A binder for this site on the GyrI-like small molecule binding domain-containing protein from Eubacteriales faced a mixed chemical problem. Aspartates and an arginine lay among prolines, a leucine and aromatic rings, so nonpolar surface had to be covered without leaving buried charges unpaired.

Target sequence: MIKNQENAIEEETIVIVLDPGKLENPDLDLRYDLPARIETATAGAVRNGGYDYIDPPPDQPGPLMGLFLRTGEPAAGLWPKVLELLRRERFWGNDLSQSAEIYISPGPRAELADCVRVYPV

Starting sequence of the 73-residue helical minibinder: MSREGYRRLRREVYREKRSLPEDEKSGPLAIFLYIVDIILEALEGRISPEIAAKLVRVYAKFLIEKIREELKQ

This is the structural model for those sequences.
């Protein structure tokens, strides 16, 4: 029996992965401020799903910061709007589009390994 | 101290950082508060000591750079 969860059909996942070592100002509050801004900018279509730290590949200093977002709409149609926000706004002085990665998954809060990177291509 | 106690301290640290004057929010005091938050997160048990050590190393490097900038060394 494959995980047939009542919640699984409700929401998809968008993950923003940040590397603090690549930021001009590695403000730790990005884990709160960025999801909050995205939620406002998307009129609630993309909502905060929490954060976690991700072990990087062995040749990276890491750890990475994963900002997990939830949406009730197809993530494939929403992640470009998230990217546009990262490009047009500075967050604590950072241009996040320079080093951030964006991943999506059709399921709720999937592990990053089960998501597909959509940015950078 | 309990896990709830560490979470309460983390909220206090967050408020302290948010109350800094605007010109200090990117300075060494803000970075110091981030390091405190990381240590408290590890004490709370939310992250492993290994992850916390790696984060502290990143932020300590930034802290040193900011202090040197203020001292003009």
């Amino acid at each position: 029996m494959i995980k047939n969860q009542e919640n699984a059909i409700e929401e998809e996942t968008i993950v923003i992965v940040l590397d603090p070592g690549k930021l001009e100002n590695p403000d730790l509050d990005l884990r709160y401020d960025l999801p909050a801004r995205i939620e406002t900018a998307t009129a609630g279509a993309v909502r905060n799903g929490g954060y976690d730290y991700i072990d990087p590949p062995p040749d990276q200093p890491g750890p990475l910061m994963g900002l997990f977002l939830r949406t009730g709409e197809p993530a494939a149609g929403l992640w470009p709007k998230v990217l546009e926000l990262l490009r047009r706004e500075r967050f604590w002085g950072n241009d996040l589009s320079q080093s951030a990665e964006i991943y999506i998954s059709p399921g709720p809060r999937a592990e990053l390994a089960d998501c597909v990177r959509v940015y950078p291509v | 101290m309990s896990r709830e106690g560490y979470r309460r301290l983390r909220r206090e640290v967050y408020r302290e950082k948010r109350s800094l004057p605007e010109d200090e929010k990117s300075g060494p005091l803000a970075i110091f508060l981030y390091i405190v938050d990381i240590i408290l997160e590890a004490l709370e048990g939310r992250i492993s000591p290994e992850i916390a050590a790696k984060l502290v190393r990143v932020y300590a490097k930034f802290l040193i750079e900011k202090i040197r900038e203020e001292l003009k060394q």

All structures and outcomes here were computed, by evaluating the interfaces of predicted complexes, rather than measured. Each variant was built on and compared with the current lead, the best design up to that point.

## Variant 1: I51M and I64L

Swapping I51M and I64L in helix 4 gave a better predicted binder. M51 kept isoleucine's packing against the target's Y53 and P63 and also reached its D55, while position 64 made no lasting target contact. Methionine's reach was a plausible cause, though neither swap was tested alone. Both were carried forward.

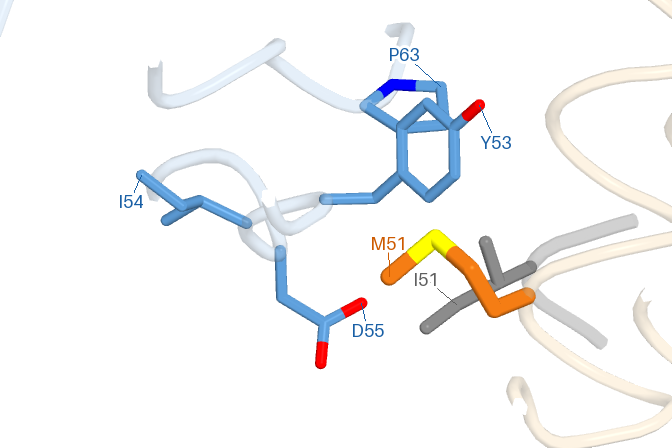
I51M beside target Y53, D55 and P63, with the old side chain gray, the new one orange and target residues blue. In every panel, a dashed line is a polar contact in that particular model; the text goes by what most predictions agree on, which may be fewer bonds.

## Variant 2: L9E and M51L

The pair L9E and M51L ranked far lower. L51 still touched target Y53 and P63 but not D55. Position 9, in helix 1, had no stable target contact, yet the binder shifted and its R10 lost hydrogen bonds to target Y32 and Y51. Either swap could have caused the movement.

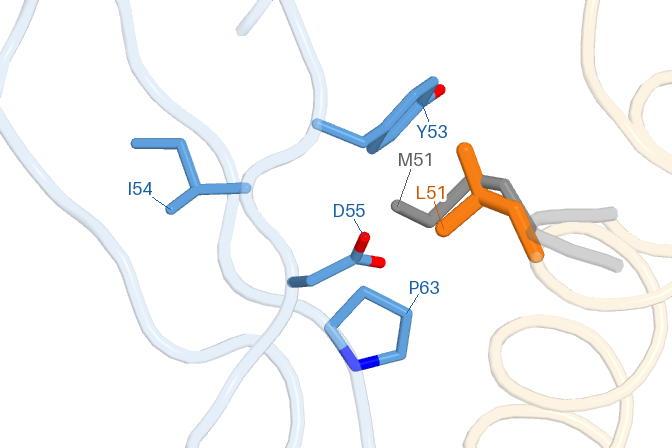
M51L beside target Y53, D55 and P63.

## Variant 3: R18H and F62L

Combining R18H with F62L left predicted affinity about unchanged, so neither was kept. In helix 1, histidine traded a salt bridge with target D33 for a hydrogen bond to target D29. In helix 4, leucine covered only P26 of the target, where phenylalanine had also covered P20.

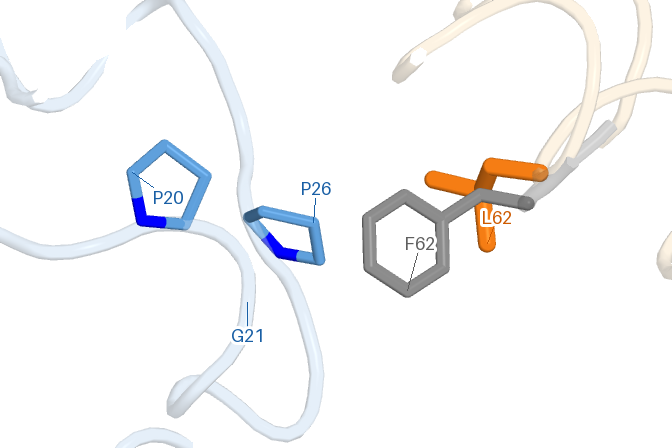
F62L near target P20, G21 and P26.

## Variant 4: F62I

F62I alone ranked level with the current lead. Isoleucine only grazed target P26 and lost P20, suggesting that ring packing against these prolines contributed little.

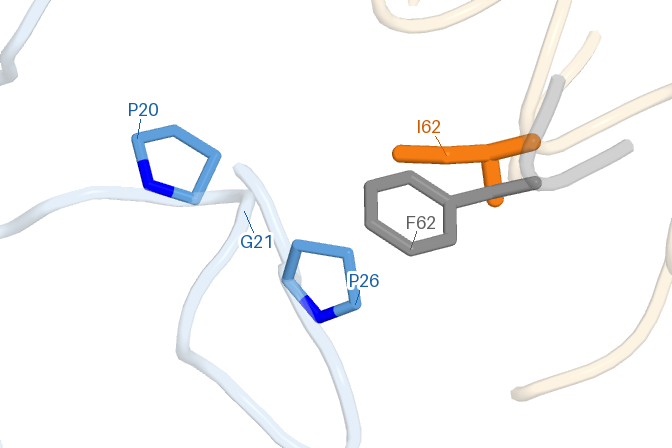
F62I near target P20, G21 and P26.

## Variant 5: K54Q

The helix 4 swap K54Q was computed to be neutral. Glutamine gave up the salt bridge to target D55 but still lay against target P63. Exposed ion pairs often add little because water competes for both charges, which may have applied here.

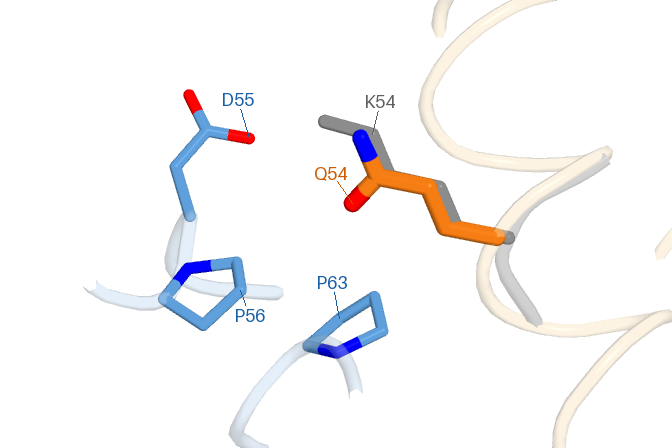
K54Q with target D55, P56 and P63.

## Variant 6: K54D

Reversing the charge with K54D also made little difference to the ranking. Contact with target P63 survived, while target D55 lost both its salt bridge and its packing with binder M51. Neither D55 contact seemed essential.

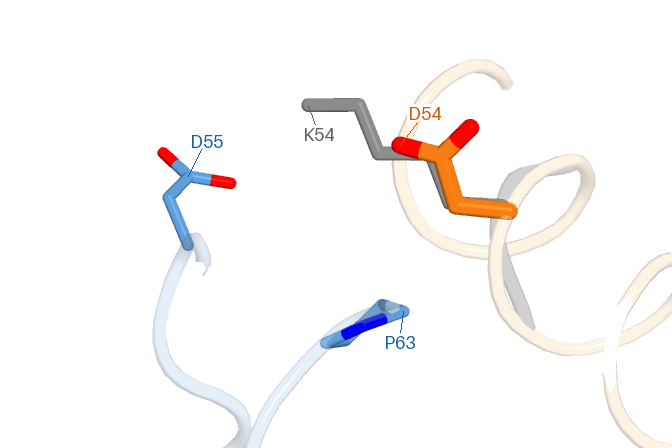
K54D with target D55 and P63.

## Variant 7: K54E and R57E

K54E with R57E gave a comparable predicted binder. E54 stayed on target P63 without the salt bridge, and position 57 had no persistent target partner. Elsewhere, binder S26 and Y34 replaced K25 against target W92, among other rearrangements. None of the K54 swaps was adopted.

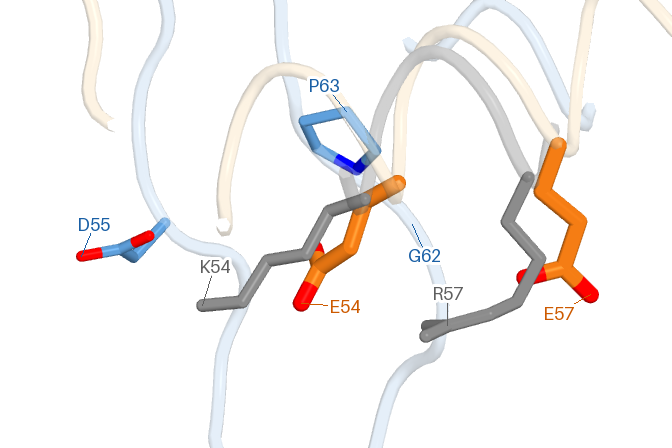
K54E and R57E with target D55, G62 and P63.

## Variant 8: R10D and Y14F

Together, R10D and Y14F in helix 1 were expected to reduce affinity sharply. R10 had hydrogen-bonded to target Y32 and Y51 despite the nearby positive charge of target R31, whereas the short aspartate held no contact. F14 kept target D29 but lost Y32. Engaging these tyrosines apparently mattered more than relieving repulsion, although the two swaps could not be separated.

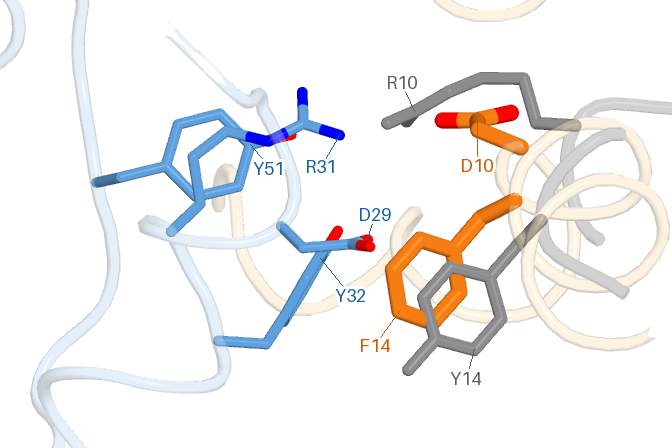
R10D and Y14F with target D29, R31, Y32 and Y51.

## Variant 9: Y34R and E41W

The helix 3 swaps Y34R and E41W were computed to be strongly unfavorable. Y34 had hydrogen-bonded to target D27 and rested on L28, while E41 had paired with target R31 and hydrogen-bonded to Y51 and Y53. The variant could not be placed reliably on the target, so its new contacts were unknown.

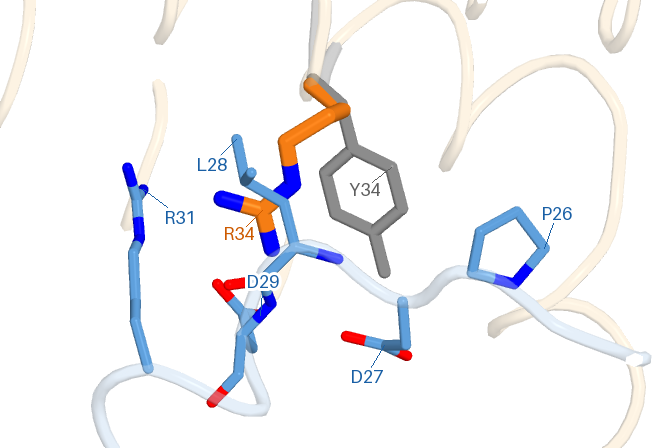
Y34R, overlaid on the earlier design's pose, near target D27, L28 and R31.

## Variant 10: Y34I

Y34I ranked about the same and was not kept. Isoleucine preserved packing against target D27 and L28 without the hydrogen bond to D27, implying that neither tyrosine's ring nor its hydroxyl was required.

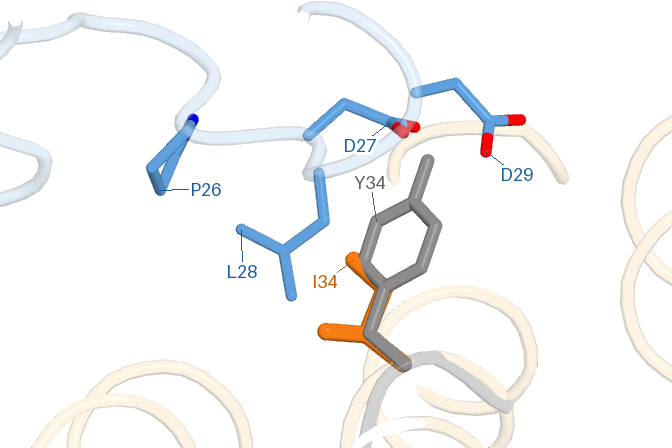
Y34I beside target D27 and L28.

## Variant 11: M51Y and F62V

M51Y plus F62V made a much poorer predicted binder. The new tyrosine retained methionine's packing partners and hydrogen-bonded to target D55, while binder K54 lost its salt bridge and V62 missed target P20. Similar losses had been tolerated before, so the contacts did not explain the drop.

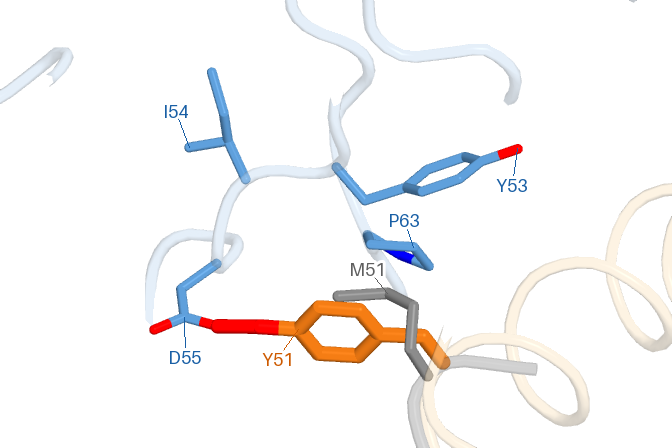
M51Y beside target Y53, D55 and P63.

## Variant 12: R18H

On its own, R18H was computed to be neutral, and the current lead stood. Histidine packed against target D29 and hydrogen-bonded to it, perhaps offsetting the lost salt bridge with target D33.

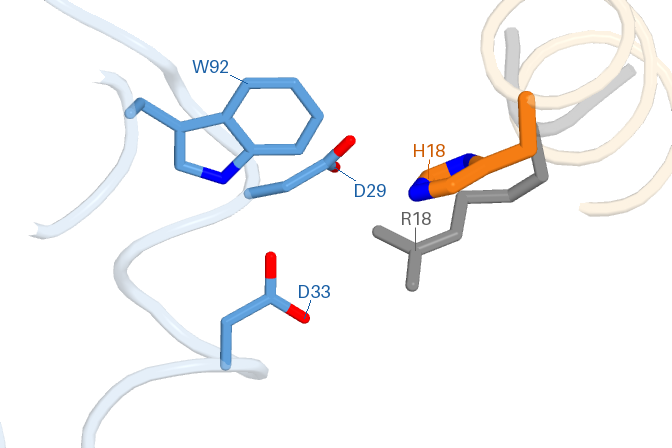
R18H near target D29, D33 and W92.

## Variant 13: M51G and F62M

The variant with M51G and F62M ranked lower. Glycine, having no side chain, left target Y53 and D55 and scarcely reached P63. M62 kept target P26 but not P20. Since position 62 had tolerated other swaps, lost packing at 51 was the likelier cause.

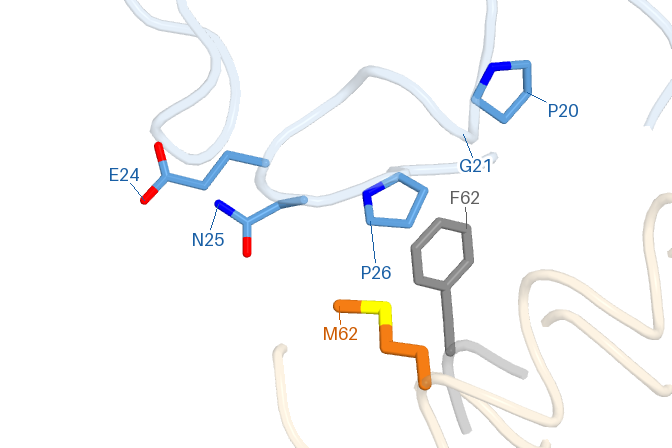
F62M near target P20, G21 and P26.

## Variant 14: R18M and E41S

R18M combined with E41S was expected to reduce affinity. M18 lost the salt bridge to target D33 and merely brushed D29. Serine, short and uncharged, kept none of glutamate's links to target R31, Y51 and Y53, and binder R10 lost its bond to target Y32. Dismantling that network probably hurt, though R18M may have contributed.

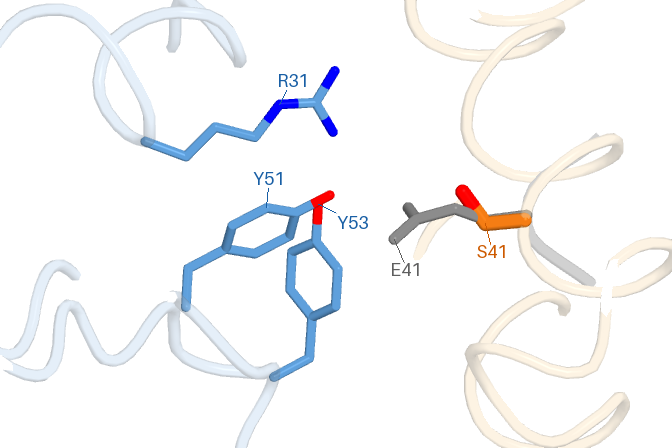
E41S with target R31, Y51 and Y53.

## Variant 15: E41I and F62W

With E41I and F62W, the design ranked far lower. Isoleucine touched target Y53 but could not replace glutamate's salt bridge or hydrogen bonds. W62 lay against target N25 and P26, losing P20. This again suggested a need for glutamate's polar contacts, without excluding a cost from tryptophan's bulk.

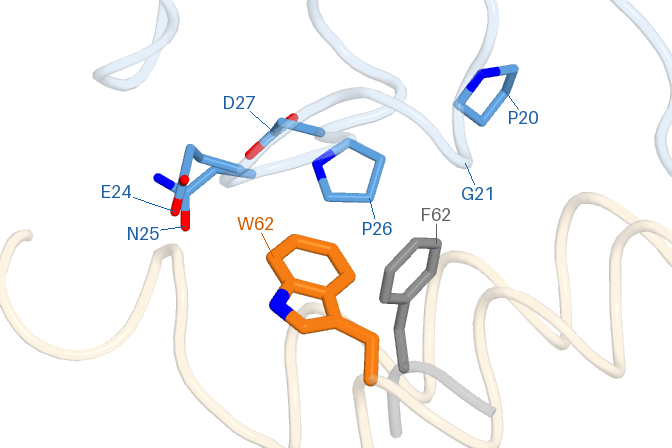
F62W near target P20, N25 and P26.

## Variant 16: Y34N

The single swap Y34N was expected to enhance affinity, and it joined the current lead. Asparagine kept the hydrogen bond to target D27 and the packing on D27 and L28, and added a hydrogen bond to the L28 backbone. Binder K25 also gained a backbone hydrogen bond to target N25. The compact amide seemed to satisfy a main-chain group that tyrosine and isoleucine had left unpaired in the same background.

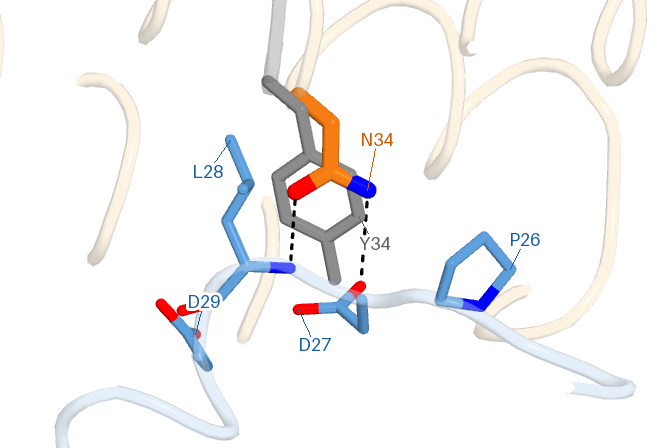
Y34N beside target D27 and L28.

## Variant 17: R18H and I31Q

Adding R18H and I31Q was computed to be favorable, and both were carried forward. In the preceding design, R18 had formed salt bridges with target D29 and D33 and touched W92. H18 instead hydrogen-bonded to D33 while packing against D29 and W92, and binder Y14 also bonded to D33.

In helix 3, where I31 had made no stable contact, Q31 hydrogen-bonded to the target's P26 backbone in place of binder Y59. The earlier neutrality of R18H pointed toward glutamine, but the background had changed and the swaps may have cooperated.

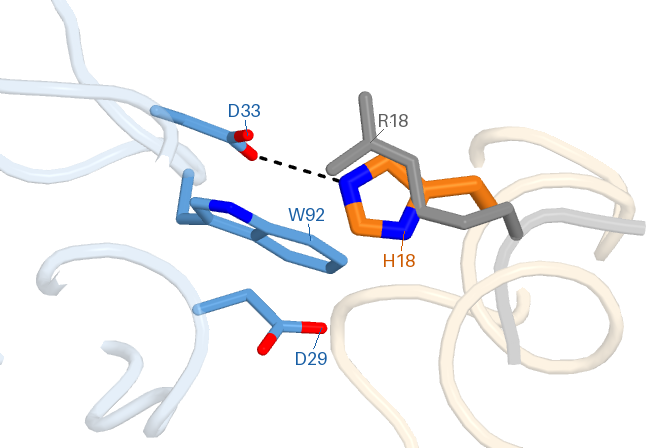
R18H with target D29, D33 and W92.

## Variant 18: H18R and M51K

The reversion H18R, paired with M51K, produced a far poorer predicted binder. R18 regained its salt bridge with target D33 but left D29 and W92. K51 bonded to the target's Y53 backbone but lost P63, and binder Y14, Q31 and R46 each lost a hydrogen bond. A charge on a largely nonpolar patch may have been costly, though neither swap was isolated.

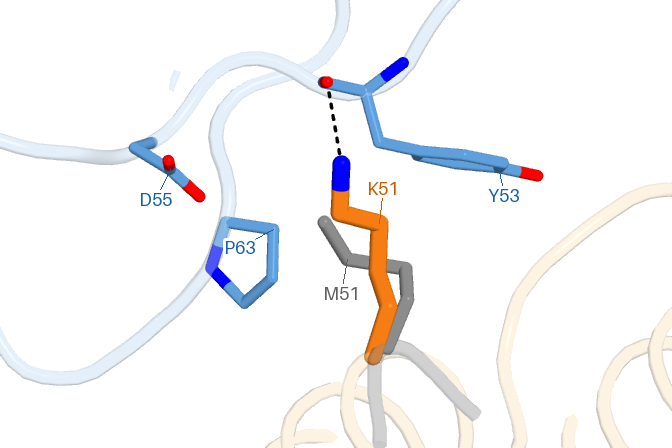
M51K beside target Y53, D55 and P63.

## Variant 19: K25S

K25S, in helix 2, ranked lower and was dropped. Lysine had lain against target W92 while its backbone hydrogen-bonded to target N25, and serine made only glancing contact with either. Lysine's long hydrocarbon stem probably offered the indole ring a surface that serine could not.

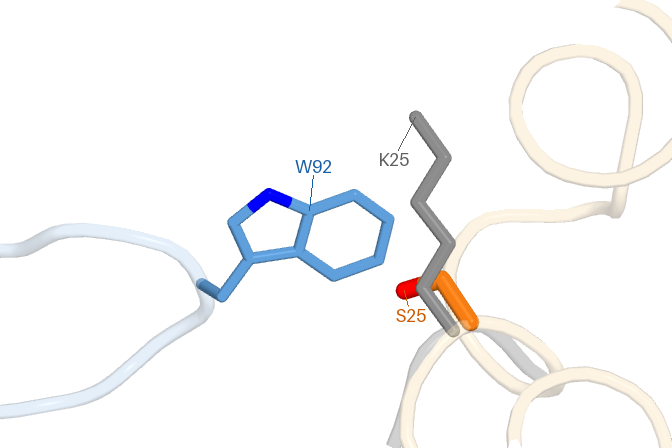
K25S beside target W92.

## What the predictions favored

The best design was variant 17, which carried R18H, I31Q, Y34N, I51M and I64L and ranked far higher than the start.

Final sequence: MSREGYRRLRREVYREKHSLPEDEKSGPLAQFLNIVDIILEALEGRISPEMAAKLVRVYAKFLLEKIREELKQ

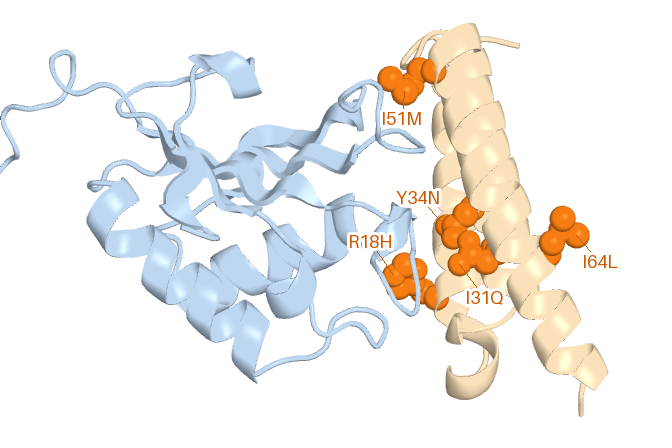
The final complex, with the target pale blue, the binder pale orange and side chains changed from the start as orange spheres.

The predictions favored amides that reached the target's backbone around P26 and L28, most clearly asparagine at binder position 34 and probably glutamine at 31. They also favored keeping binder E41 against target R31, Y51 and Y53, and binder R10 and Y14 against target Y32. Binder K17 and H18 supplied polar partners for the target's aspartates.

For packing, the preferred designs placed a flexible, nonpolar methionine at 51 over target Y53 and P63, and a long lysine at 25 along target W92. Binder I38, L55 and Y59 also covered nonpolar surface but were never varied. Position 54 tolerated neutral or acidic side chains, and 62 tolerated leucine or isoleucine.

The predictions argued against shortening K25 to serine and, on evidence from paired swaps only, against replacing E41, M51 or the R10 and Y14 pair. An added hydrogen bond did not by itself ensure a higher rank.